Designing an antibody against a PadR family regulator

A lone aspartate, set in a loop between helices, is the only acidic residue in a site otherwise rich in lysine, arginine and tyrosine. The site belongs to the target, a PadR family transcriptional regulator from the TACK group, and the binder is an antibody Fv. All structures and effects on binding described here come from computation rather than measurement.

Target sequence: MGKPLERLKYSITLNNLWLYIIKLVKEKPMYSREIHKMIKEKFNIKTDIITVYSVLYRLEKGGFIKRSGNYRKYYELTEKGEKEFQEGLKVLENILIMLK

Starting design: VH: QVQLVQSGAEVKKPGSSVKVSCKASGYTYIYDIIHWVRQAPGQGLEWMGWIQIYYDVIQYNEKFKGRVTITADKSTSTAYMELSSLRSEDTAVYYCARSPEDYGYWGQGTTVTVSS VL: DIQMTQSPSSLSASVGDRVTITCKASQNIDILLAWYQQKPGKAPKSLISSEQTLASGVPSRFSGSGSGTDFTLTISSLQPEDFATYFCQQRDSPFATFGQGTKVEIK

HC and LC mark the antibody's heavy and light chains, each numbered sequentially, and residues without a chain label belong to the target. At the start, the HC loops cover the target's N15 and the stretch from D48 to R58, while the LC loops reach R33, K46, D48 and Y53. Each candidate is built on the current lead, the best design so far, and compared with it.

1. Problem: What happens with HC W50M in CDR-H2 and LC S93M in CDR-L3? Solution: The candidate is a far poorer predicted binder, and the starting design remains the current lead. HC W50 rests against I50 and Y53, whereas LC S93 only grazes I49. The candidate cannot be placed reliably on the target, so loss of the broad tryptophan ring is only a likely explanation.

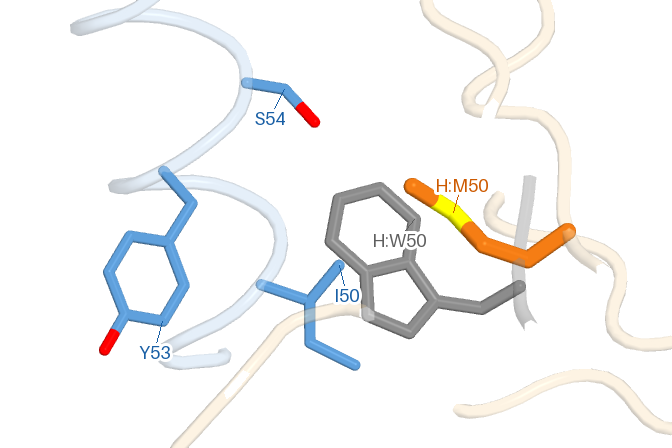
HC W50M is shown with the old side chain in gray, the new one in orange and target I50, Y53 and S54 in blue. These views use one predicted model apiece and draw its polar contacts as dashes; only those that persist from model to model count as bonds in the text.

2. Problem: How do two glutamates fare, HC S99E in CDR-H3 and LC D92E in CDR-L3? Solution: The modelled interaction gets much weaker, and both are dropped. LC E92 keeps the salt bridge to R33, but HC E99 gives up serine's hydrogen bond to D48. HC I33 and LC R91 also lose D48, and LC N28 loses R33. A second acid near D48 may repel it and unsettle its other partners.

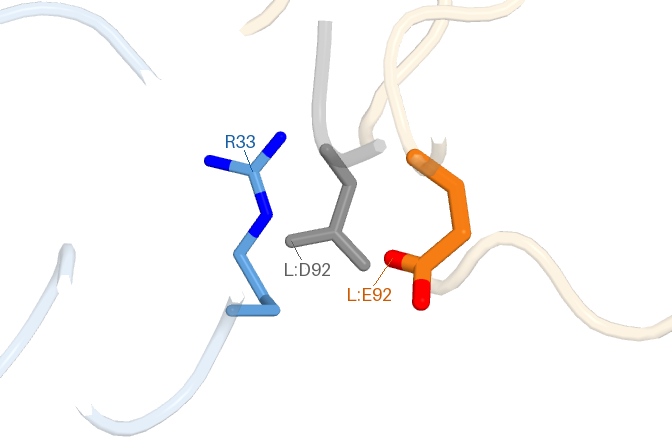
LC D92E is shown with target R33.

3. Problem: What follows from HC I33F, HC Y54G and HC S99V, one in each heavy-chain CDR? Solution: This candidate scores far below the current lead. In the lead, HC I33 lies against D48 and I50, HC S99 hydrogen-bonds to D48, and HC Y54 just brushes N15. No dependable pose emerges, though a bulkier ring and the loss of a hydroxyl could both be unwelcome beside D48.

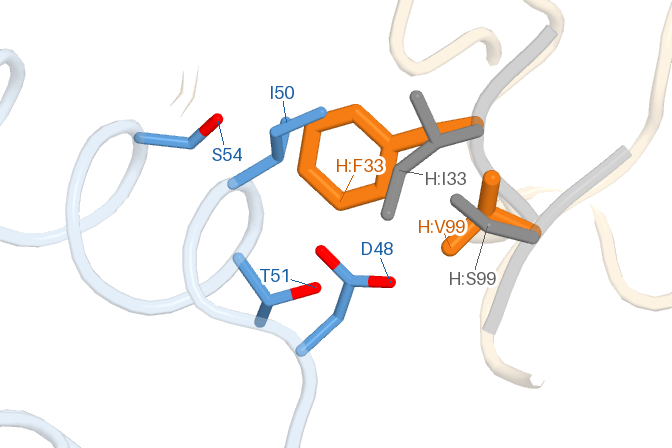
HC I33F and HC S99V are laid onto the earlier design's pose beside target D48, I50, T51 and S54.

4. Problem: What is the effect of HC Y31E in CDR-H1, HC Y55E in CDR-H2 and LC D92A? Solution: Together they are expected to hurt greatly. They remove the tyrosine that hydrogen-bonds to N15, the tyrosine covering S54, V55 and R58, and the aspartate paired with R33. The new binding position is uncertain, but flexible, charged glutamates are probably poor substitutes for flat rings.

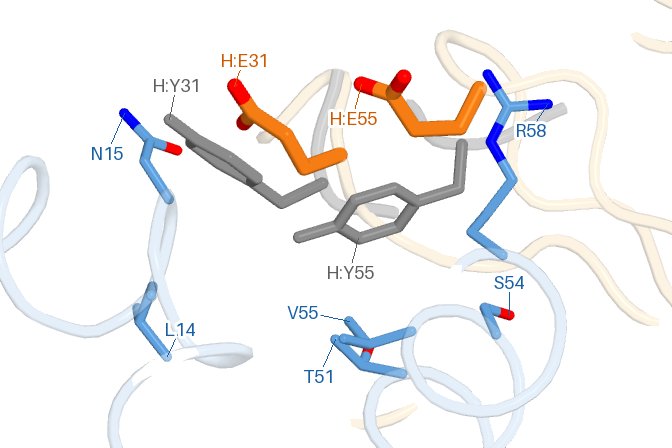
HC Y55E and HC Y31E are overlaid on the earlier pose near target L14, N15, S54, V55 and R58.

5. Problem: How does the design respond to HC Q52D and HC Y55F in CDR-H2, with LC R91K in CDR-L3? Solution: It is predicted to bind far more weakly. The lead's HC Q52 hydrogen-bonds to T51, HC Y55 lies along the same helix, and LC R91 forms a salt bridge with D48. Shorter reach or the missing hydroxyl might matter, but without a trustworthy pose the cause stays open.

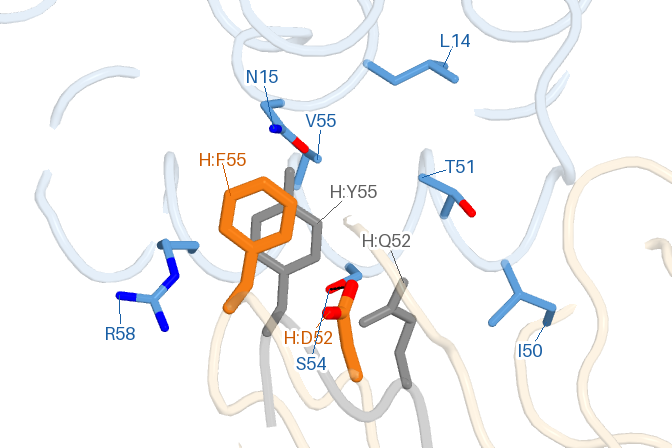
HC Y55F and HC Q52D appear with target residues including I50, T51, S54, V55 and R58.

6. Problem: What comes of HC T28N in CDR-H1, LC L32Y in CDR-L1 and LC A96V in CDR-L3? Solution: The candidate is a better predicted binder and becomes the current lead, with all three changes. LC L32 has no lasting contact, but the tyrosine reaches R33, H36 and I49 and hydrogen-bonds to H36. Other contacts shift, with the LC D92 backbone gaining a bond to Y53 and LC N28 losing one to R33. Neither of the other changed residues engages the target steadily, so the longer, polar-tipped ring is the likeliest contributor, although it is not tested alone.

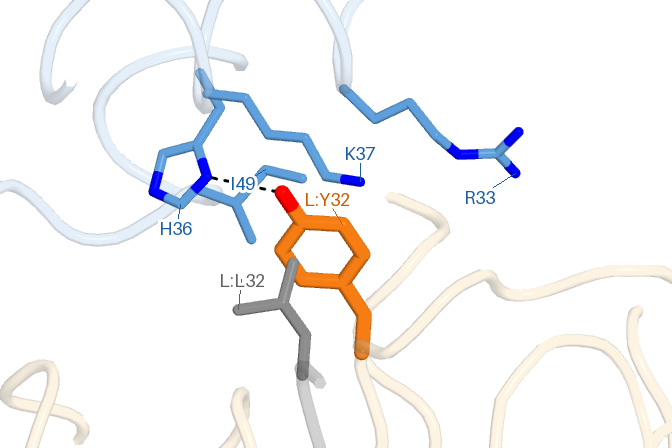
LC L32Y is shown with target R33, H36, K37 and I49.

7. Problem: What happens with LC T53K in CDR-L2 and LC D92G in CDR-L3? Solution: The modelled interaction gets stronger, and both changes pass into the current lead. LC G92 gives up the salt bridge to R33, but its backbone now hydrogen-bonds to R33 as well as Y53. Glycine may let the loop settle closer. LC K53 replaces a threonine with no steady contact and sits near the like-charged K46, which does not explain a gain.

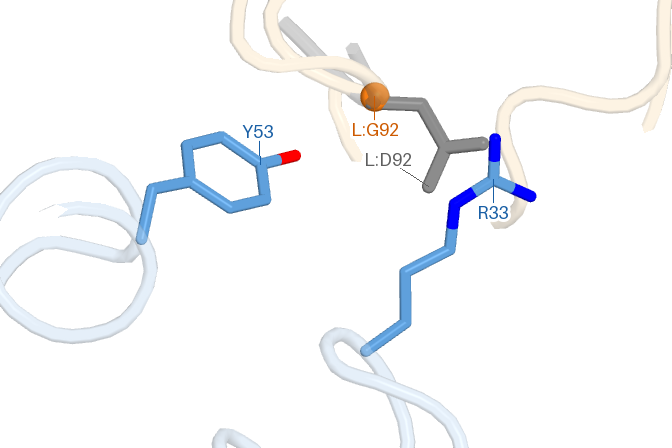
LC D92G is shown with target R33 and Y53.

8. Problem: How do the CDR-H1 changes HC N28T and HC I33L fare? Solution: The pair scores below the current lead and is set aside. HC N28 has only a glancing contact with M1 to lose. HC L33 keeps I50 but trades D48 for T51, while hydrogen bonds from HC Q52 to T51 and HC Y55 to the L14 backbone disappear. Leucine's different branching may displace these neighbours.

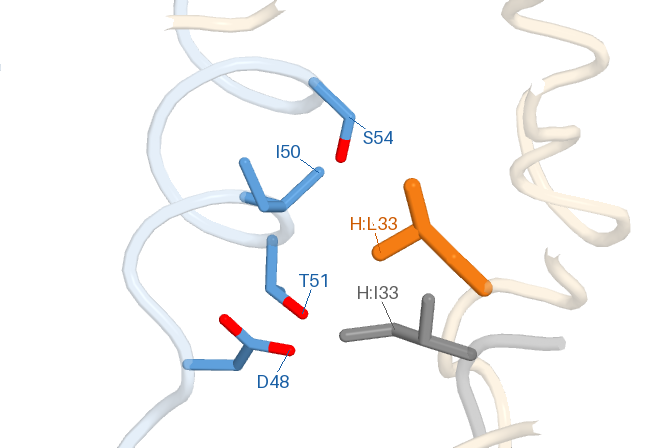
HC I33L appears beside target D48, I50, T51 and S54.

9. Problem: What do HC Q52D, HC Y55W and HC D56N do to CDR-H2? Solution: They make a poorer predicted binder. In the lead, HC Y55 touches N15, T51, V55 and R58 and bonds to the L14 backbone, but tryptophan retains only R58. HC D52 bonds to S54 instead of T51, and HC position 56 stays out of steady contact. The larger ring probably fits tyrosine's niche badly.

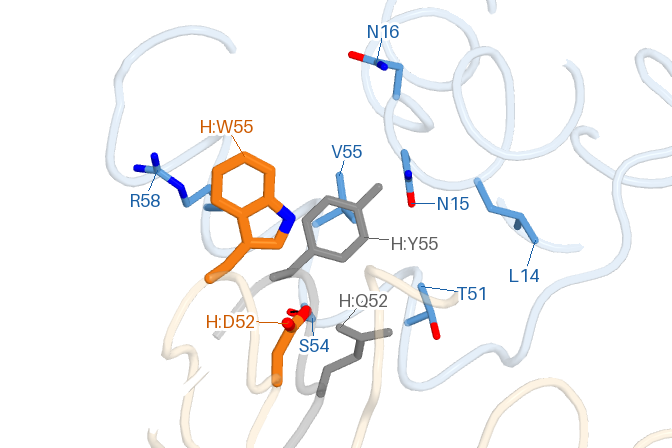
HC Y55W and HC Q52D are drawn with target residues including L14, N15, T51, S54 and R58.

10. Problem: What results from combining HC W50I, LC D30T in CDR-L1 and LC G92E? Solution: The modelled interaction gets far weaker. The lead uses HC W50 to cover I50, LC D30 to pair with K37, and the LC G92 backbone to bond to R33 and Y53. All three interactions may suffer, but the candidate's placement is too uncertain to say which matters most.

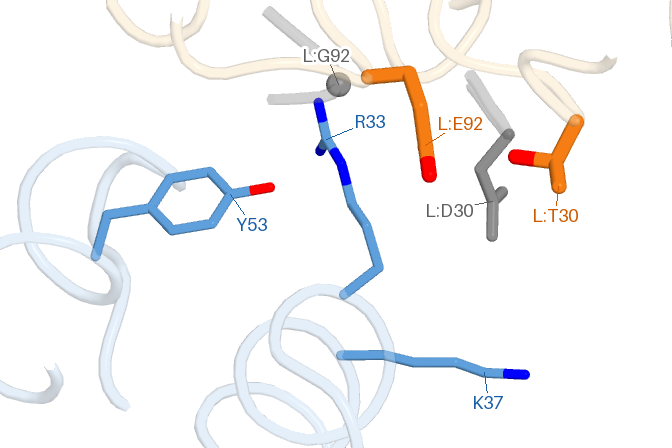
LC G92E and LC D30T are shown with target R33, K37 and Y53.

11. Problem: Are HC I33A in CDR-H1 and HC E101Q in CDR-H3 expected to help or hurt? Solution: They are expected to hurt, and neither is kept. HC Q101 removes a negative charge near D48 and bonds to the K46 backbone, both seemingly useful. However, HC A33 touches only I50 and no longer reaches D48. The lost hydrophobic bulk may outweigh the better charge match.

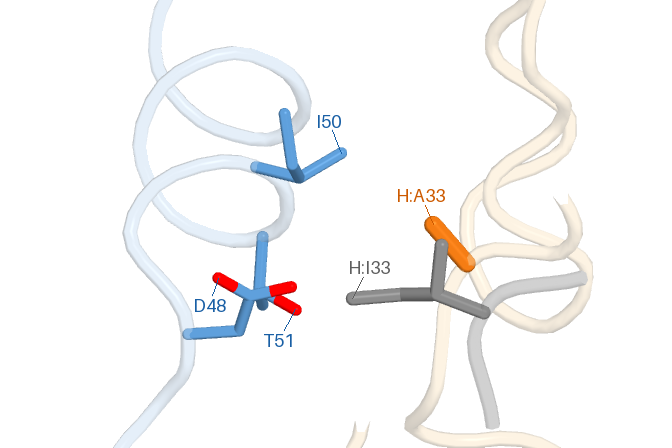
HC I33A appears with target D48, I50 and T51.

12. Problem: How does a candidate with LC D30Q in CDR-L1 and LC P94L in CDR-L3 compare? Solution: It is predicted to bind more weakly than the current lead. Neutral LC Q30 loses the K37 salt bridge and merely skims R33. LC L94 keeps Y53 and adds I50, but LC Y32 loses I49. The missing charge pair, or a loop loosened by removing proline, could account for the decline.

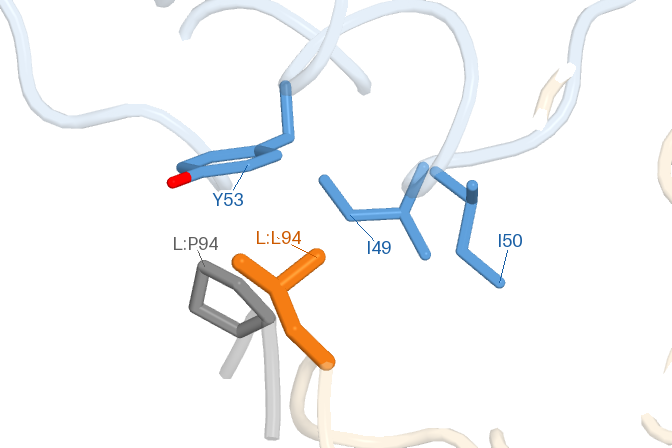
LC P94L is drawn beside target I49, I50 and Y53.

13. Problem: What follows from HC Y54H in CDR-H2 together with LC G92R? Solution: The result is a poorer predicted binder. HC H54 stays against N15 and adds a bond to its backbone. LC R92, however, replaces glycine's bond to R33 with a nearby positive charge. Although LC D30 gains a salt bridge to R33, backbone bonds from LC N28 to R33 and from LC R91 and LC S93 to Y53 vanish, suggesting that arginine disturbs the fit of these loops.

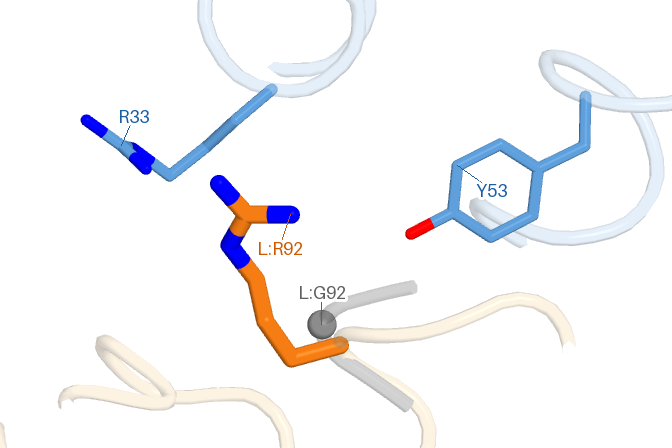
LC G92R is shown with target R33 and Y53.

14. Problem: What is the effect of HC V57T in CDR-H2 and LC S93Y in CDR-L3? Solution: The modelled interaction gets weaker. HC T57 keeps S54 and Y57 but loses valine's contact with R58. LC Y93 offers only the same backbone bond to Y53 as serine, and LC N28 loses its bond to R33. Threonine is close to valine in size, so its polarity may suit this helix face less well.

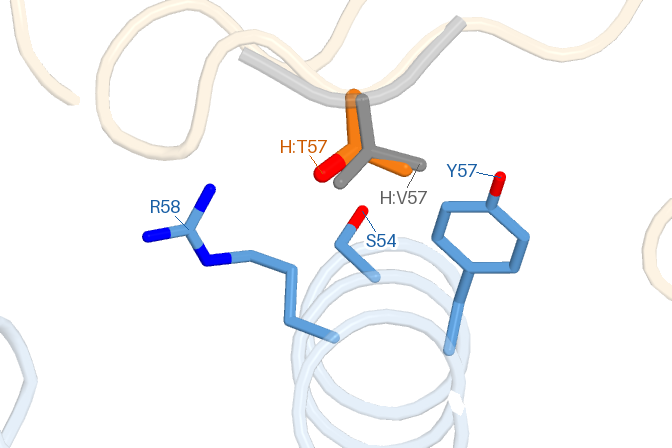
HC V57T appears with target S54, Y57 and R58.

15. Problem: What happens when CDR-H2 carries both HC Y55W and HC V57G? Solution: The candidate scores far below the current lead. Tryptophan again holds only R58, glycine leaves valine's contacts with S54, Y57 and R58 unfilled, and HC Q52 loses its bond to T51. The fall is larger than for candidate 9, which hints that the valine matters, though the accompanying changes differ.

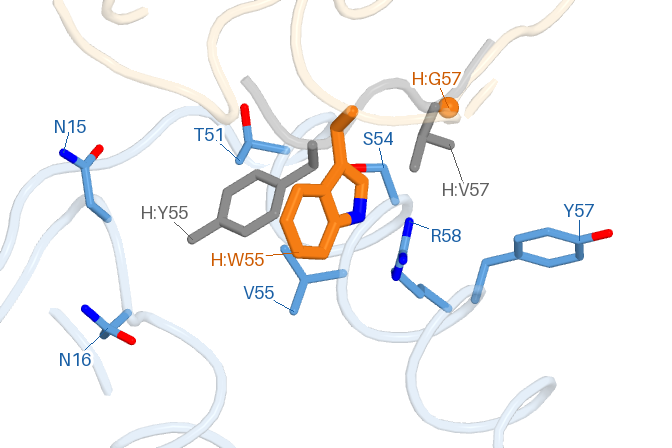
HC Y55W and HC V57G are shown with target residues including N15, T51, S54, Y57 and R58.

16. Problem: How do HC E101K and HC D102W in CDR-H3 fare? Solution: This pair is expected to hurt. Lysine removes the like-charge encounter with D48 but forms no salt bridge in its place. Tryptophan abolishes the salt bridge from HC D102 to K46. Neither new side chain holds a steady contact, so the lost charge pair is the most plausible cost.

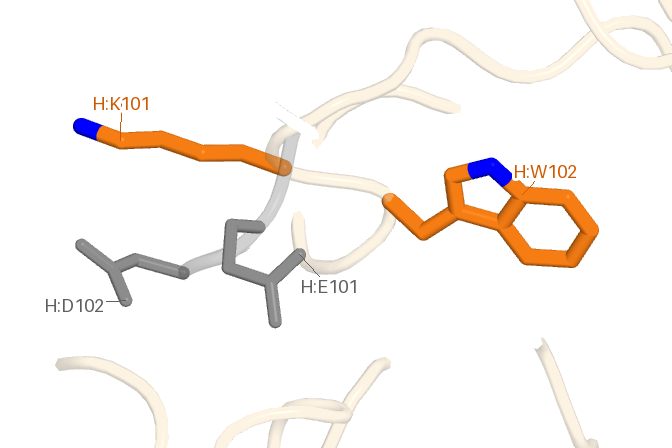
HC E101K and HC D102W are shown with the old binder laid onto the new pose and no target residue close enough to draw.

17. Problem: What comes of the adjacent CDR-H2 changes HC Y54R and HC Y55W? Solution: The design is predicted to bind more weakly. Arginine loses tyrosine's contact with N15, and tryptophan once more touches R58 alone. HC I30 and HC Y31 pick up contacts, but HC I33 loses D48, HC V57 loses R58 and HC Q52 loses its T51 bond. The rearrangement apparently cannot make up for the two tyrosines.

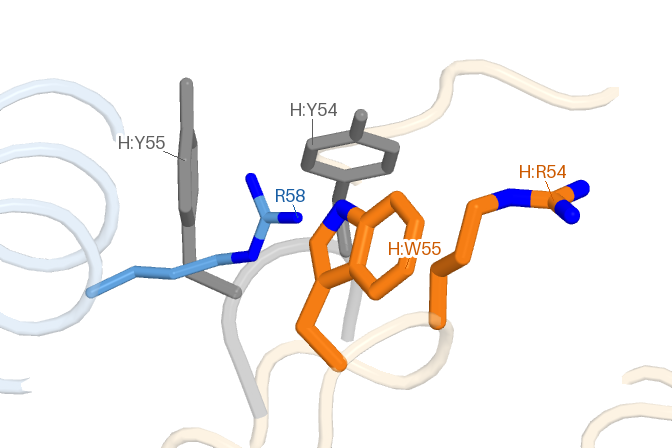
HC Y55W and HC Y54R appear with target R58, with the old binder laid onto the new pose.

18. Problem: What do HC D102S in CDR-H3 and LC I29K in CDR-L1 do? Solution: The candidate scores below the current lead, which stays in place. Serine cannot keep the salt bridge to K46. LC I29 hardly meets R33 and lysine finds no steady partner, yet the flanking LC N28 and LC D30 lose their bonds to R33 and K37, respectively. The isoleucine may therefore support the shape of its loop.

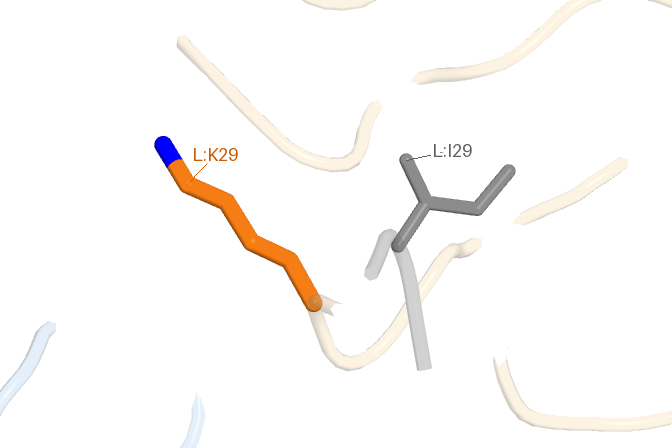
LC I29K is shown with the old binder laid onto the new pose and no target residue near enough to draw.

The best design overall is candidate 7, which carries HC T28N, LC L32Y, LC T53K, LC D92G and LC A96V. It is a far better predicted binder than the starting design, and its interface is modelled with confidence.

Final design: VH: QVQLVQSGAEVKKPGSSVKVSCKASGYNYIYDIIHWVRQAPGQGLEWMGWIQIYYDVIQYNEKFKGRVTITADKSTSTAYMELSSLRSEDTAVYYCARSPEDYGYWGQGTTVTVSS VL: DIQMTQSPSSLSASVGDRVTITCKASQNIDIYLAWYQQKPGKAPKSLISSEQKLASGVPSRFSGSGSGTDFTLTISSLQPEDFATYFCQQRGSPFVTFGQGTKVEIK

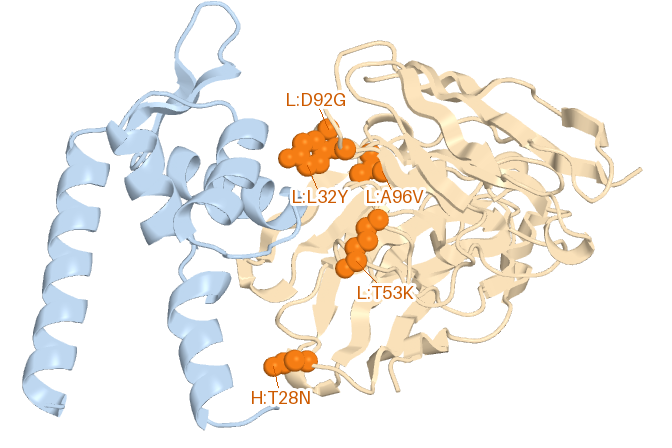
The whole final complex is shown with the target in pale blue, the binder in pale orange and the side chains that differ from the start as orange spheres.

Because every candidate combines changes, the preference at any single position is an inference. On the heavy chain, the predictions favor aromatic and branched side chains fitted closely to the target. That means isoleucine at HC 33 against D48 and I50, tryptophan at HC 50 over I50, and valine at HC 57 against S54, Y57 and R58. Tyrosines at HC 31, HC 54 and HC 55 gather around N15, with HC Y55 also reaching the L14 backbone and R58, while glutamine at HC 52 supplies a hydrogen bond to T51.

On the light chain, they favor tyrosine at LC 32 against R33, H36 and I49, and a CDR-L3 with glycine at LC 92 and proline at LC 94 that offers its backbone to Y53. Charge pairs complete the interface: LC R91 with the lone acid D48, and LC D30, LC E51 and HC D102 with K37, K40 and K46, respectively.

The predictions argue against tryptophan at HC 55, reshaping HC I33, shrinking HC W50 or HC V57, placing long charged side chains at LC 92, and removing the acids that face the target's lysines. A new contact is not in itself expected to help when established ones are lost alongside it.